# Mutating a minibinder against an Oceanospirillales AAA family ATPase

The target is an AAA family ATPase from Oceanospirillales.

Target sequence: MERIVVLGNGGSGKSFLSEEIVKANGNKLISLDDLFWEPDGFNTKRPKEIVKSDIERLKVKSNWVVEGVFGALAEAFMPYSDFVIFLDIPWEVCKASMLSRARQGQTDESLNRLIDWCAEYYTRDGKNSHSFHYALYEYFSGNKLRLESRTQVNEWLENINQARSHLTGYQ

Starting binder: MKYFKVKLKKGTSKKFKKRFKKTEKNADEHEDHAEKVMKENKNSKNAKWAKLYARDLMNAAQQMITYVLDHEGQ

Predicted structure:
Amino acid sequence: MERIVVLGNGGSGKSFLSEEIVKANGNKLISLDDLFWEPDGFNTKRPKEIVKSDIERLKVKSNWVVEGVFGALAEAFMPYSDFVIFLDIPWEVCKASMLSRARQGQTDESLNRLIDWCAEYYTRDGKNSHSFHYALYEYFSGNKLRLESRTQVNEWLENINQARSHLTGYQ
Amino acid sequence: MKYFKVKLKKGTSKKFKKRFKKTEKNADEHEDHAEKVMKENKNSKNAKWAKLYARDLMNAAQQMITYVLDHEGQ
């Protein structure tokens, strides 16, 4: 697994899984959010030509994990991918994760609206939706994995860490 | 929408303009809350969390505008 695409909804654990893969394998981590938004910012889009240029440069590298919800950006990496992981996590699990990140009773209208938006991931047909992420996964002809629960994610992570520990003293 | 500019085509239907205005209001509320979260957590132990949450709100705003333009603008 050298070039990996990780897809999923908000709250599915894309960032966590991707960071664990990096710890186990040493891949370069590529966040689609960091490609889309200016560095250190939250509300300024990077120019389209810069985003496109960065993707063209990054996708041809031999080792990376790219993760995010932006399906059109993820699609550009797919032809160069060795492995695709779809975090097809049930909505109630994603929702619980999003609620658990609310700080010190800070559940407000904006969090509720974000939750409502992420719930529609499963019914929308746009490029940042379940149907588009599933299509990227389904039509990928290489090695691929669909993880549908936290238990499946944890079991898979244990397997890759055990494989790495059998190579101990190797570094 | 403070952070995105969208110009609807001449001849856009009244039905679509109404739906777009509703989506635009929802996106504006996400953008306003992202700014509030960043302001309230500036220089706090929560600053890293605040940036991630604000980006989630902005992602939602961008995506809802893009979705309605791509799938409901005919």

All structures and binding effects described here are computed predictions rather than measurements.

## W to A at position 49

Problem: The starting binder is the first incumbent. Its W49, in helix 2, hydrogen-bonds to the backbone of target R101 and rests against R103 and Q106. What does alanine do here?

Solution: It is predicted to impair binding greatly, and no reliable bound structure emerges. In this starting sequence, the large ring may help seat the binder.

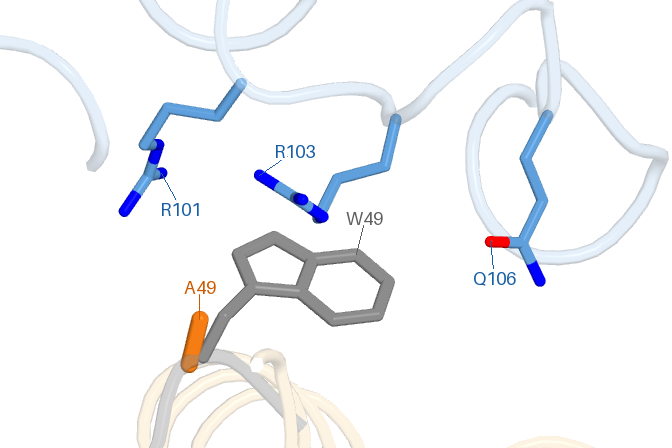
W to A at position 49, overlaid on the incumbent's pose, with the old side chain gray, the new orange, and target R101, R103 and Q106 blue. The close-ups each come from a single predicted structure, whose polar contacts are dashed; a bond that most other predictions lack is treated as absent in the text.

## E to L at position 29, K to I at 45, Q to R at 63

Problem: Binder E29 forms a salt bridge with target R113, binder K45 has no steady partner, and binder Q63 hydrogen-bonds to target W117. What if all three change?

Solution: The calculation strongly disfavors this design and cannot place it confidently. Losing the salt bridge or crowding W117 could contribute, but the effects are inseparable.

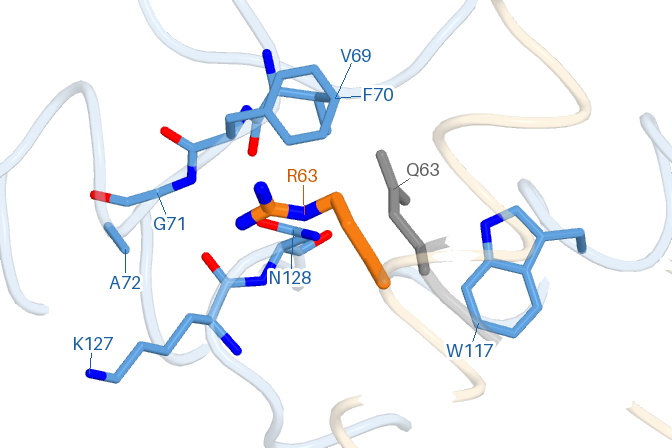
Q to R at position 63, overlaid on the incumbent's pose near target F70, W117 and N128.

## H to K at position 33

Problem: Binder H33, in helix 1, lies against target S110. How does lysine compare?

Solution: The predicted effect is strongly negative, and the binding geometry is uncertain. A positive charge may be unwelcome near target R113.

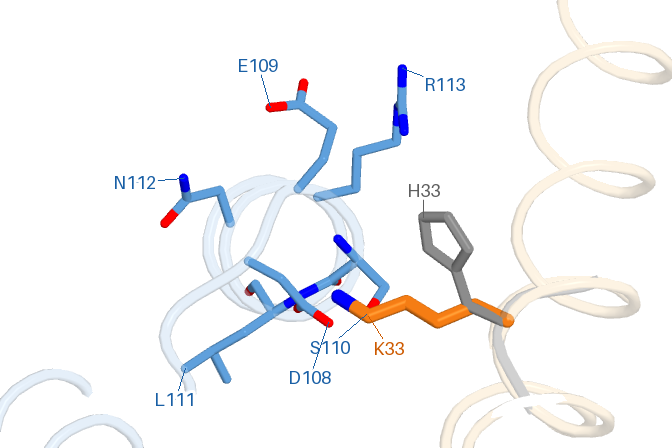
H to K at position 33, overlaid on the incumbent's pose near target D108, S110 and R113.

## W to H at position 49, A to Y at 60, Y to D at 67

Problem: Along helix 2, W49 meets target R101, A60 meets target W117, and Y67 meets target R124 and D125. What follows from replacing them together?

Solution: A much weaker binder is expected, with no dependable pose. Extra bulk against W117 and the loss of the binder's Y67 ring are both plausible causes.

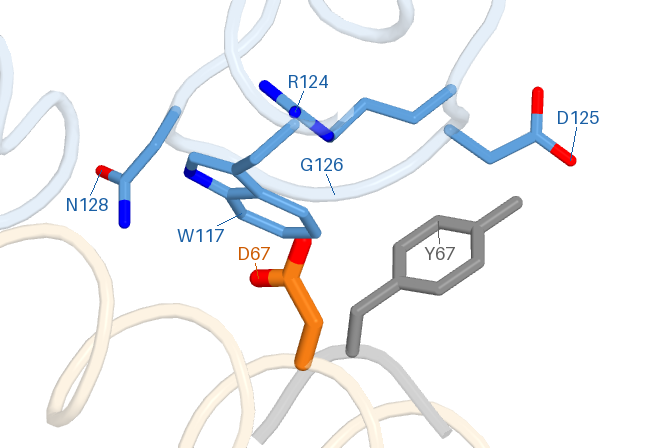
Y to D at position 67, beside target W117, R124 and D125.

## F to D at position 4, A to W at 54, Y to N at 67

Problem: Binder F4, in a loop, touches target W37 and K45. Binder A54 touches target F42, and binder Y67 hydrogen-bonds to target D125. How does this combination fare?

Solution: It is disfavored by the calculation, and its placement is unresolved. Removing aromatic packing while adding a bulky ring beside F42 may spoil the fit.

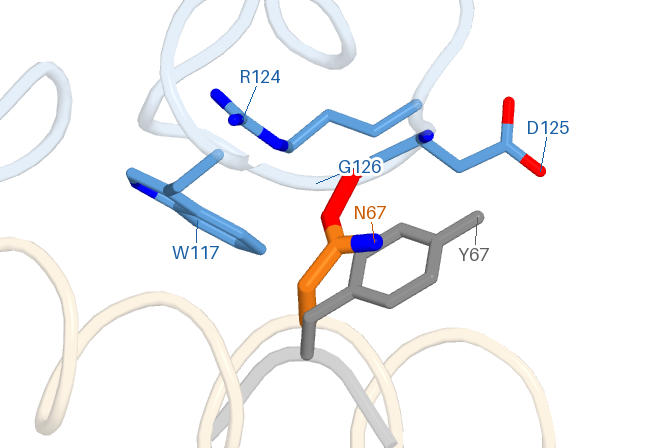
Y to N at position 67, beside target W117, R124 and D125.

## E to K at position 29

Problem: Binder E29 pairs with target R113. What happens when its charge is reversed?

Solution: The mutation is predicted to impair binding severely. No trustworthy pose results, but lysine probably turns attraction to R113 into repulsion.

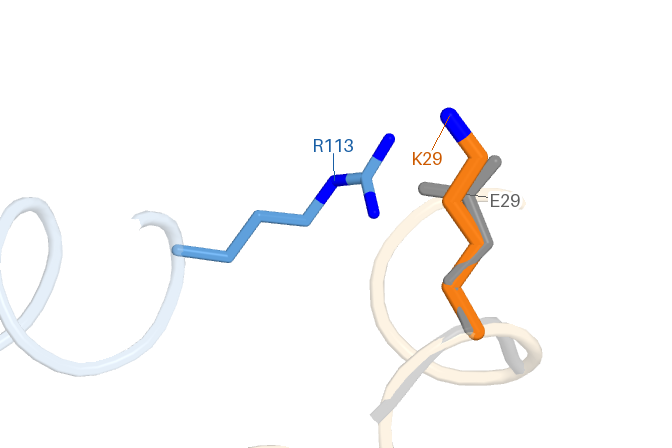
E to K at position 29, overlaid on the incumbent's pose near target R113.

## M to F at position 38, K to Y at 51, M to N at 58

Problem: Binder M38 and M58 both contact target F42, with M58 also reaching target W37 and N43. Binder K51 grazes target G41. What do these mutations bring?

Solution: The predicted effect is negative, and the new contacts are uncertain. Asparagine may cover the target's aromatic patch poorly, though it is not tested alone.

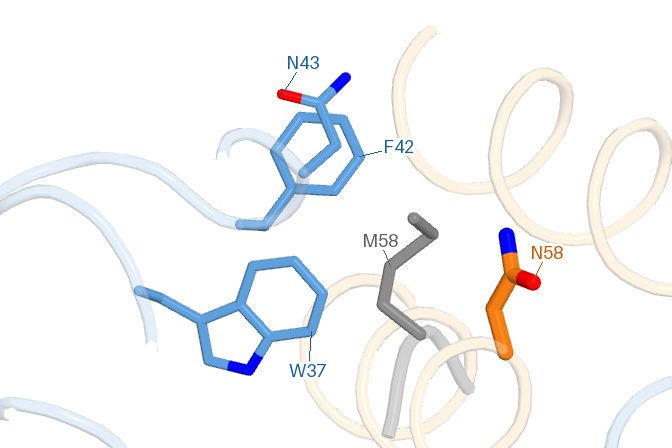
M to N at position 58, overlaid on the incumbent's pose near target W37, F42 and N43.

## H to Q at position 33, W to E at 49, T to E at 66

Problem: Binder H33 touches target S110, binder W49 bonds to target R101, and binder T66 makes no lasting contact. How do a glutamine and two glutamates compare?

Solution: The calculation strongly favors this design, which becomes the incumbent. Q33 hydrogen-bonds to target D108 while keeping S110, and E49 and E66 only brush target R101 and N128, respectively. Elsewhere, binder N26 and M64 reach target R113, and binder D56 no longer sits close to the like-charged target D33. The new bond and reduced repulsion may both help, but no single mutation can take the credit.

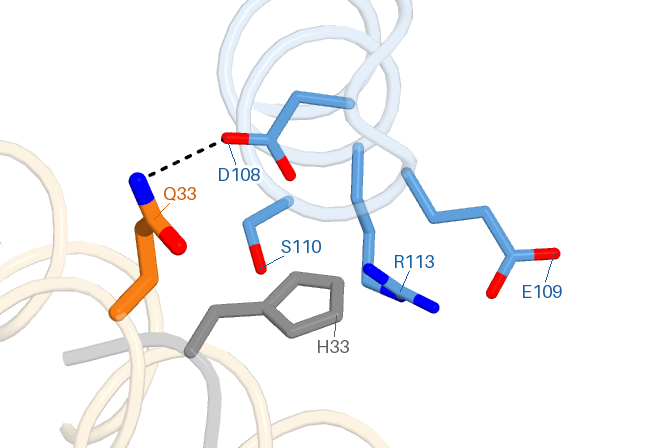
H to Q at position 33, beside target D108, S110 and R113.

## H to Y at position 71

Problem: Binder H71, late in helix 2, hydrogen-bonds to target D125. What does a larger ring do?

Solution: This design is expected to be a far weaker binder. Tyrosine hardly contacts D125, and contacts shift elsewhere, suggesting that histidine's size and bonding geometry suit this loop.

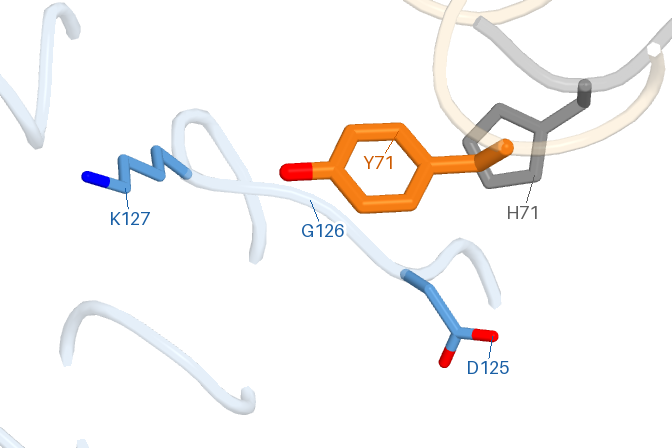
H to Y at position 71, beside target D125, G126 and K127.

## Q to E at position 63

Problem: Binder Q63 hydrogen-bonds to target W117 and lies against N128. What if it carries a negative charge?

Solution: The mutation is predicted to impair binding. Glutamate keeps those contacts and adds a salt bridge to target R124, so contacts do not explain the result. Partly burying a charge may cost more than the bridge returns.

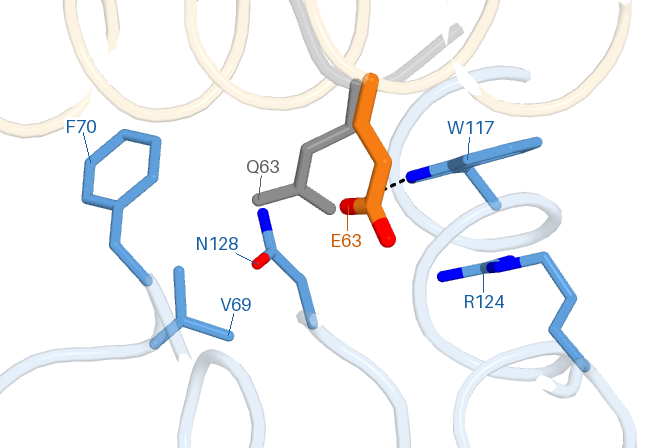
Q to E at position 63, beside target W117, R124 and N128.

## E to A at position 49

Problem: Binder E49 only skims target R101. How does alanine fare in this background?

Solution: The predicted effect is positive, and A49 joins the incumbent. It too scarcely reaches R101, while binder D56 gains contact with target M98, perhaps through slight repacking. Alanine is strongly disfavored as a replacement for the starting tryptophan, so its value seems to depend on what it replaces and on the surrounding sequence.

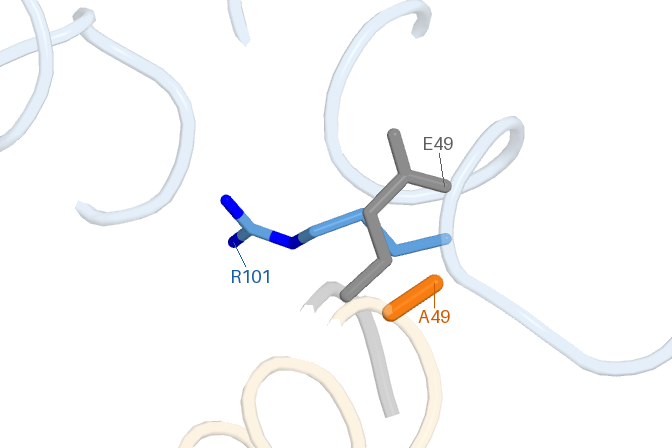
E to A at position 49, beside target R101.

## E to Q at position 35

Problem: Binder E35 rests on target F42 and hydrogen-bonds to N43. Does its charge matter?

Solution: Predicted binding is essentially unchanged, so the incumbent stays. Glutamine keeps F42 but loses the N43 bond, suggesting that neither the charge nor that bond contributes much.

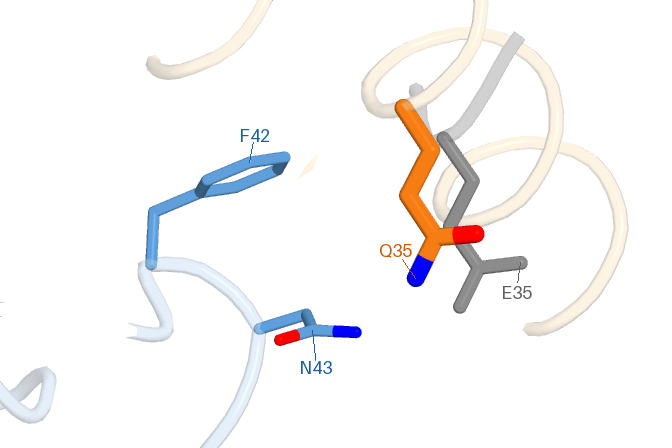
E to Q at position 35, beside target F42 and N43.

## E to M at position 31

Problem: Binder E31, in helix 1, also hydrogen-bonds to target N43. What does a nonpolar side chain do here?

Solution: Methionine is predicted to improve binding and is carried forward. It gives up the bond but nestles against target W37 as well as N43. Covering the aromatic ring is probably worth more than the polar contact.

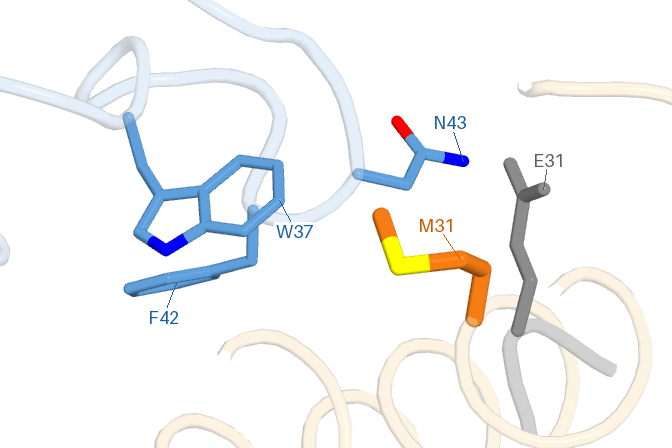
E to M at position 31, beside target W37, F42 and N43.

## L to R at position 57

Problem: Binder L57 sits against S110 and L114 on a target helix. How does arginine compare?

Solution: It is heavily disfavored by the calculation, which finds no convincing pose. A long, charged side chain likely fits poorly against nonpolar L114.

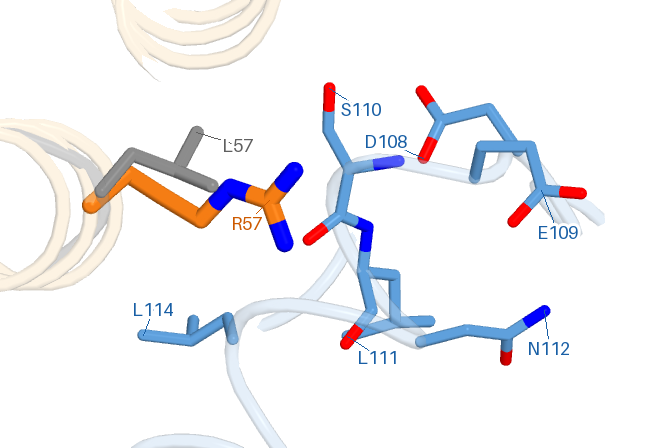
L to R at position 57, overlaid on the incumbent's pose near target S110, L111 and L114.

## Y to I at position 67

Problem: Binder Y67 lies against target W117, R124 and D125. What happens with a branched aliphatic side chain?

Solution: The predicted effect is strongly negative. Isoleucine keeps W117 and R124 but misses D125, and binder E66 loses a hydrogen bond to target N128. Tyrosine's reach and flat ring may be needed to span this site.

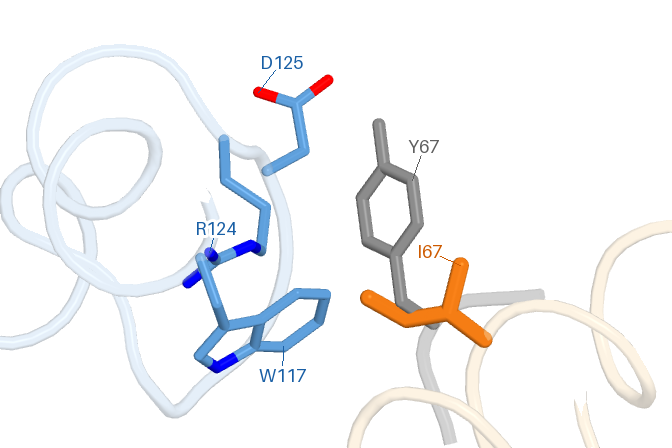
Y to I at position 67, beside target W117, R124 and D125.

## E to Q at position 40

Problem: Binder E40 forms a salt bridge with R103 in a target loop. What does neutralizing it do?

Solution: The calculation shows no clear preference, and the incumbent remains. Glutamine loses the bridge and merely grazes target Q104. The bridge may be exposed to water and so worth little.

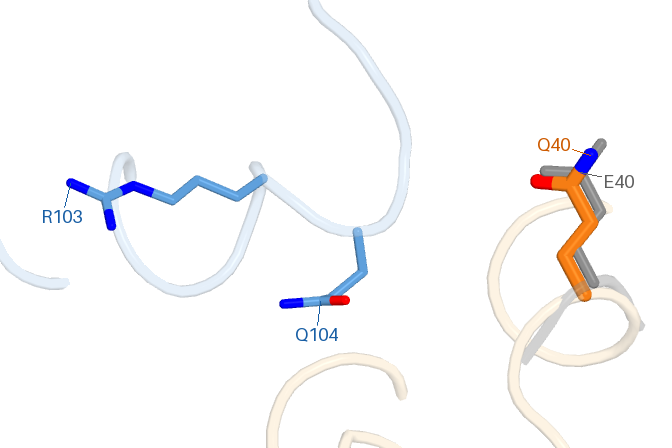
E to Q at position 40, beside target R103 and Q104.

## L to E at position 52

Problem: Binder L52 leans on target R101. What changes with an acidic side chain?

Solution: Binding is expected to stay about the same, and L52 is retained. Glutamate forms a salt bridge with R101, but binder E40 loses its bridge to target R103. The changes may offset each other, or neither may matter much.

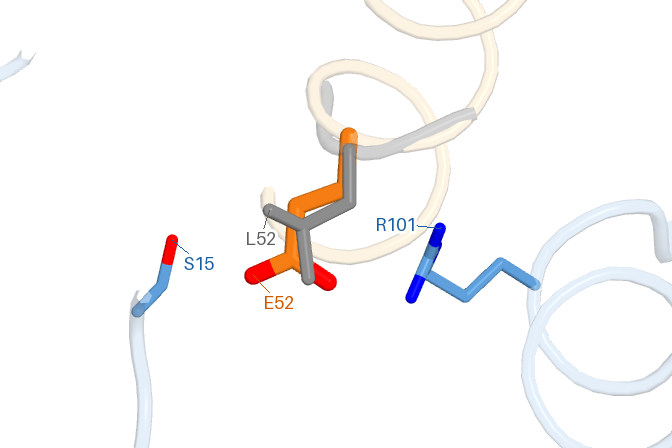
L to E at position 52, beside target S15 and R101.

## The final incumbent

The best design of the series is expected to be a far stronger binder than the start, and its modelled interface is confident. It carries E to M at position 31, H to Q at 33, W to A at 49 and T to E at 66.

Final binder: MKYFKVKLKKGTSKKFKKRFKKTEKNADEHMDQAEKVMKENKNSKNAKAAKLYARDLMNAAQQMIEYVLDHEGQ

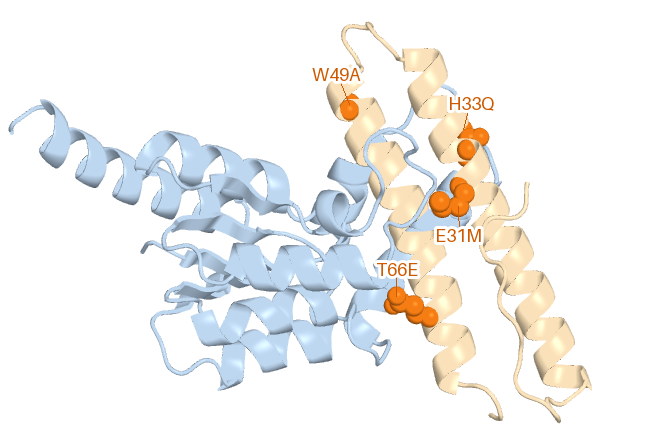
The final complex, with the target pale blue, the binder pale orange, and side chains that differ from the start as orange spheres.

## What this target wants from a binder

On helix 2, the predictions favor nonpolar L57 against target L114, neutral Q63 at target W117, aromatic Y67 across target W117, R124 and D125, and H71 hydrogen-bonding to D125. Binder R55, M58 and N59 meet the region around target W37, though none is tested alone.

On helix 1, they favor acidic E29 opposite target R113 and nonpolar M31 against target W37. Neutral, polar Q33, which bonds to target D108, is favored as part of a combination that includes binder E66. With those in place, alanine is preferred to glutamate at binder position 49, while positions 35, 40 and 52 tolerate the mutations tried.

The predictions argue against positive charge at binder positions 29, 33 and 57, glutamate at 63, losing the ring at 67, and tyrosine at 71. Extra salt bridges alone bring no predicted gain here, so the fit of a side chain appears to count for more than the chance to pair charges.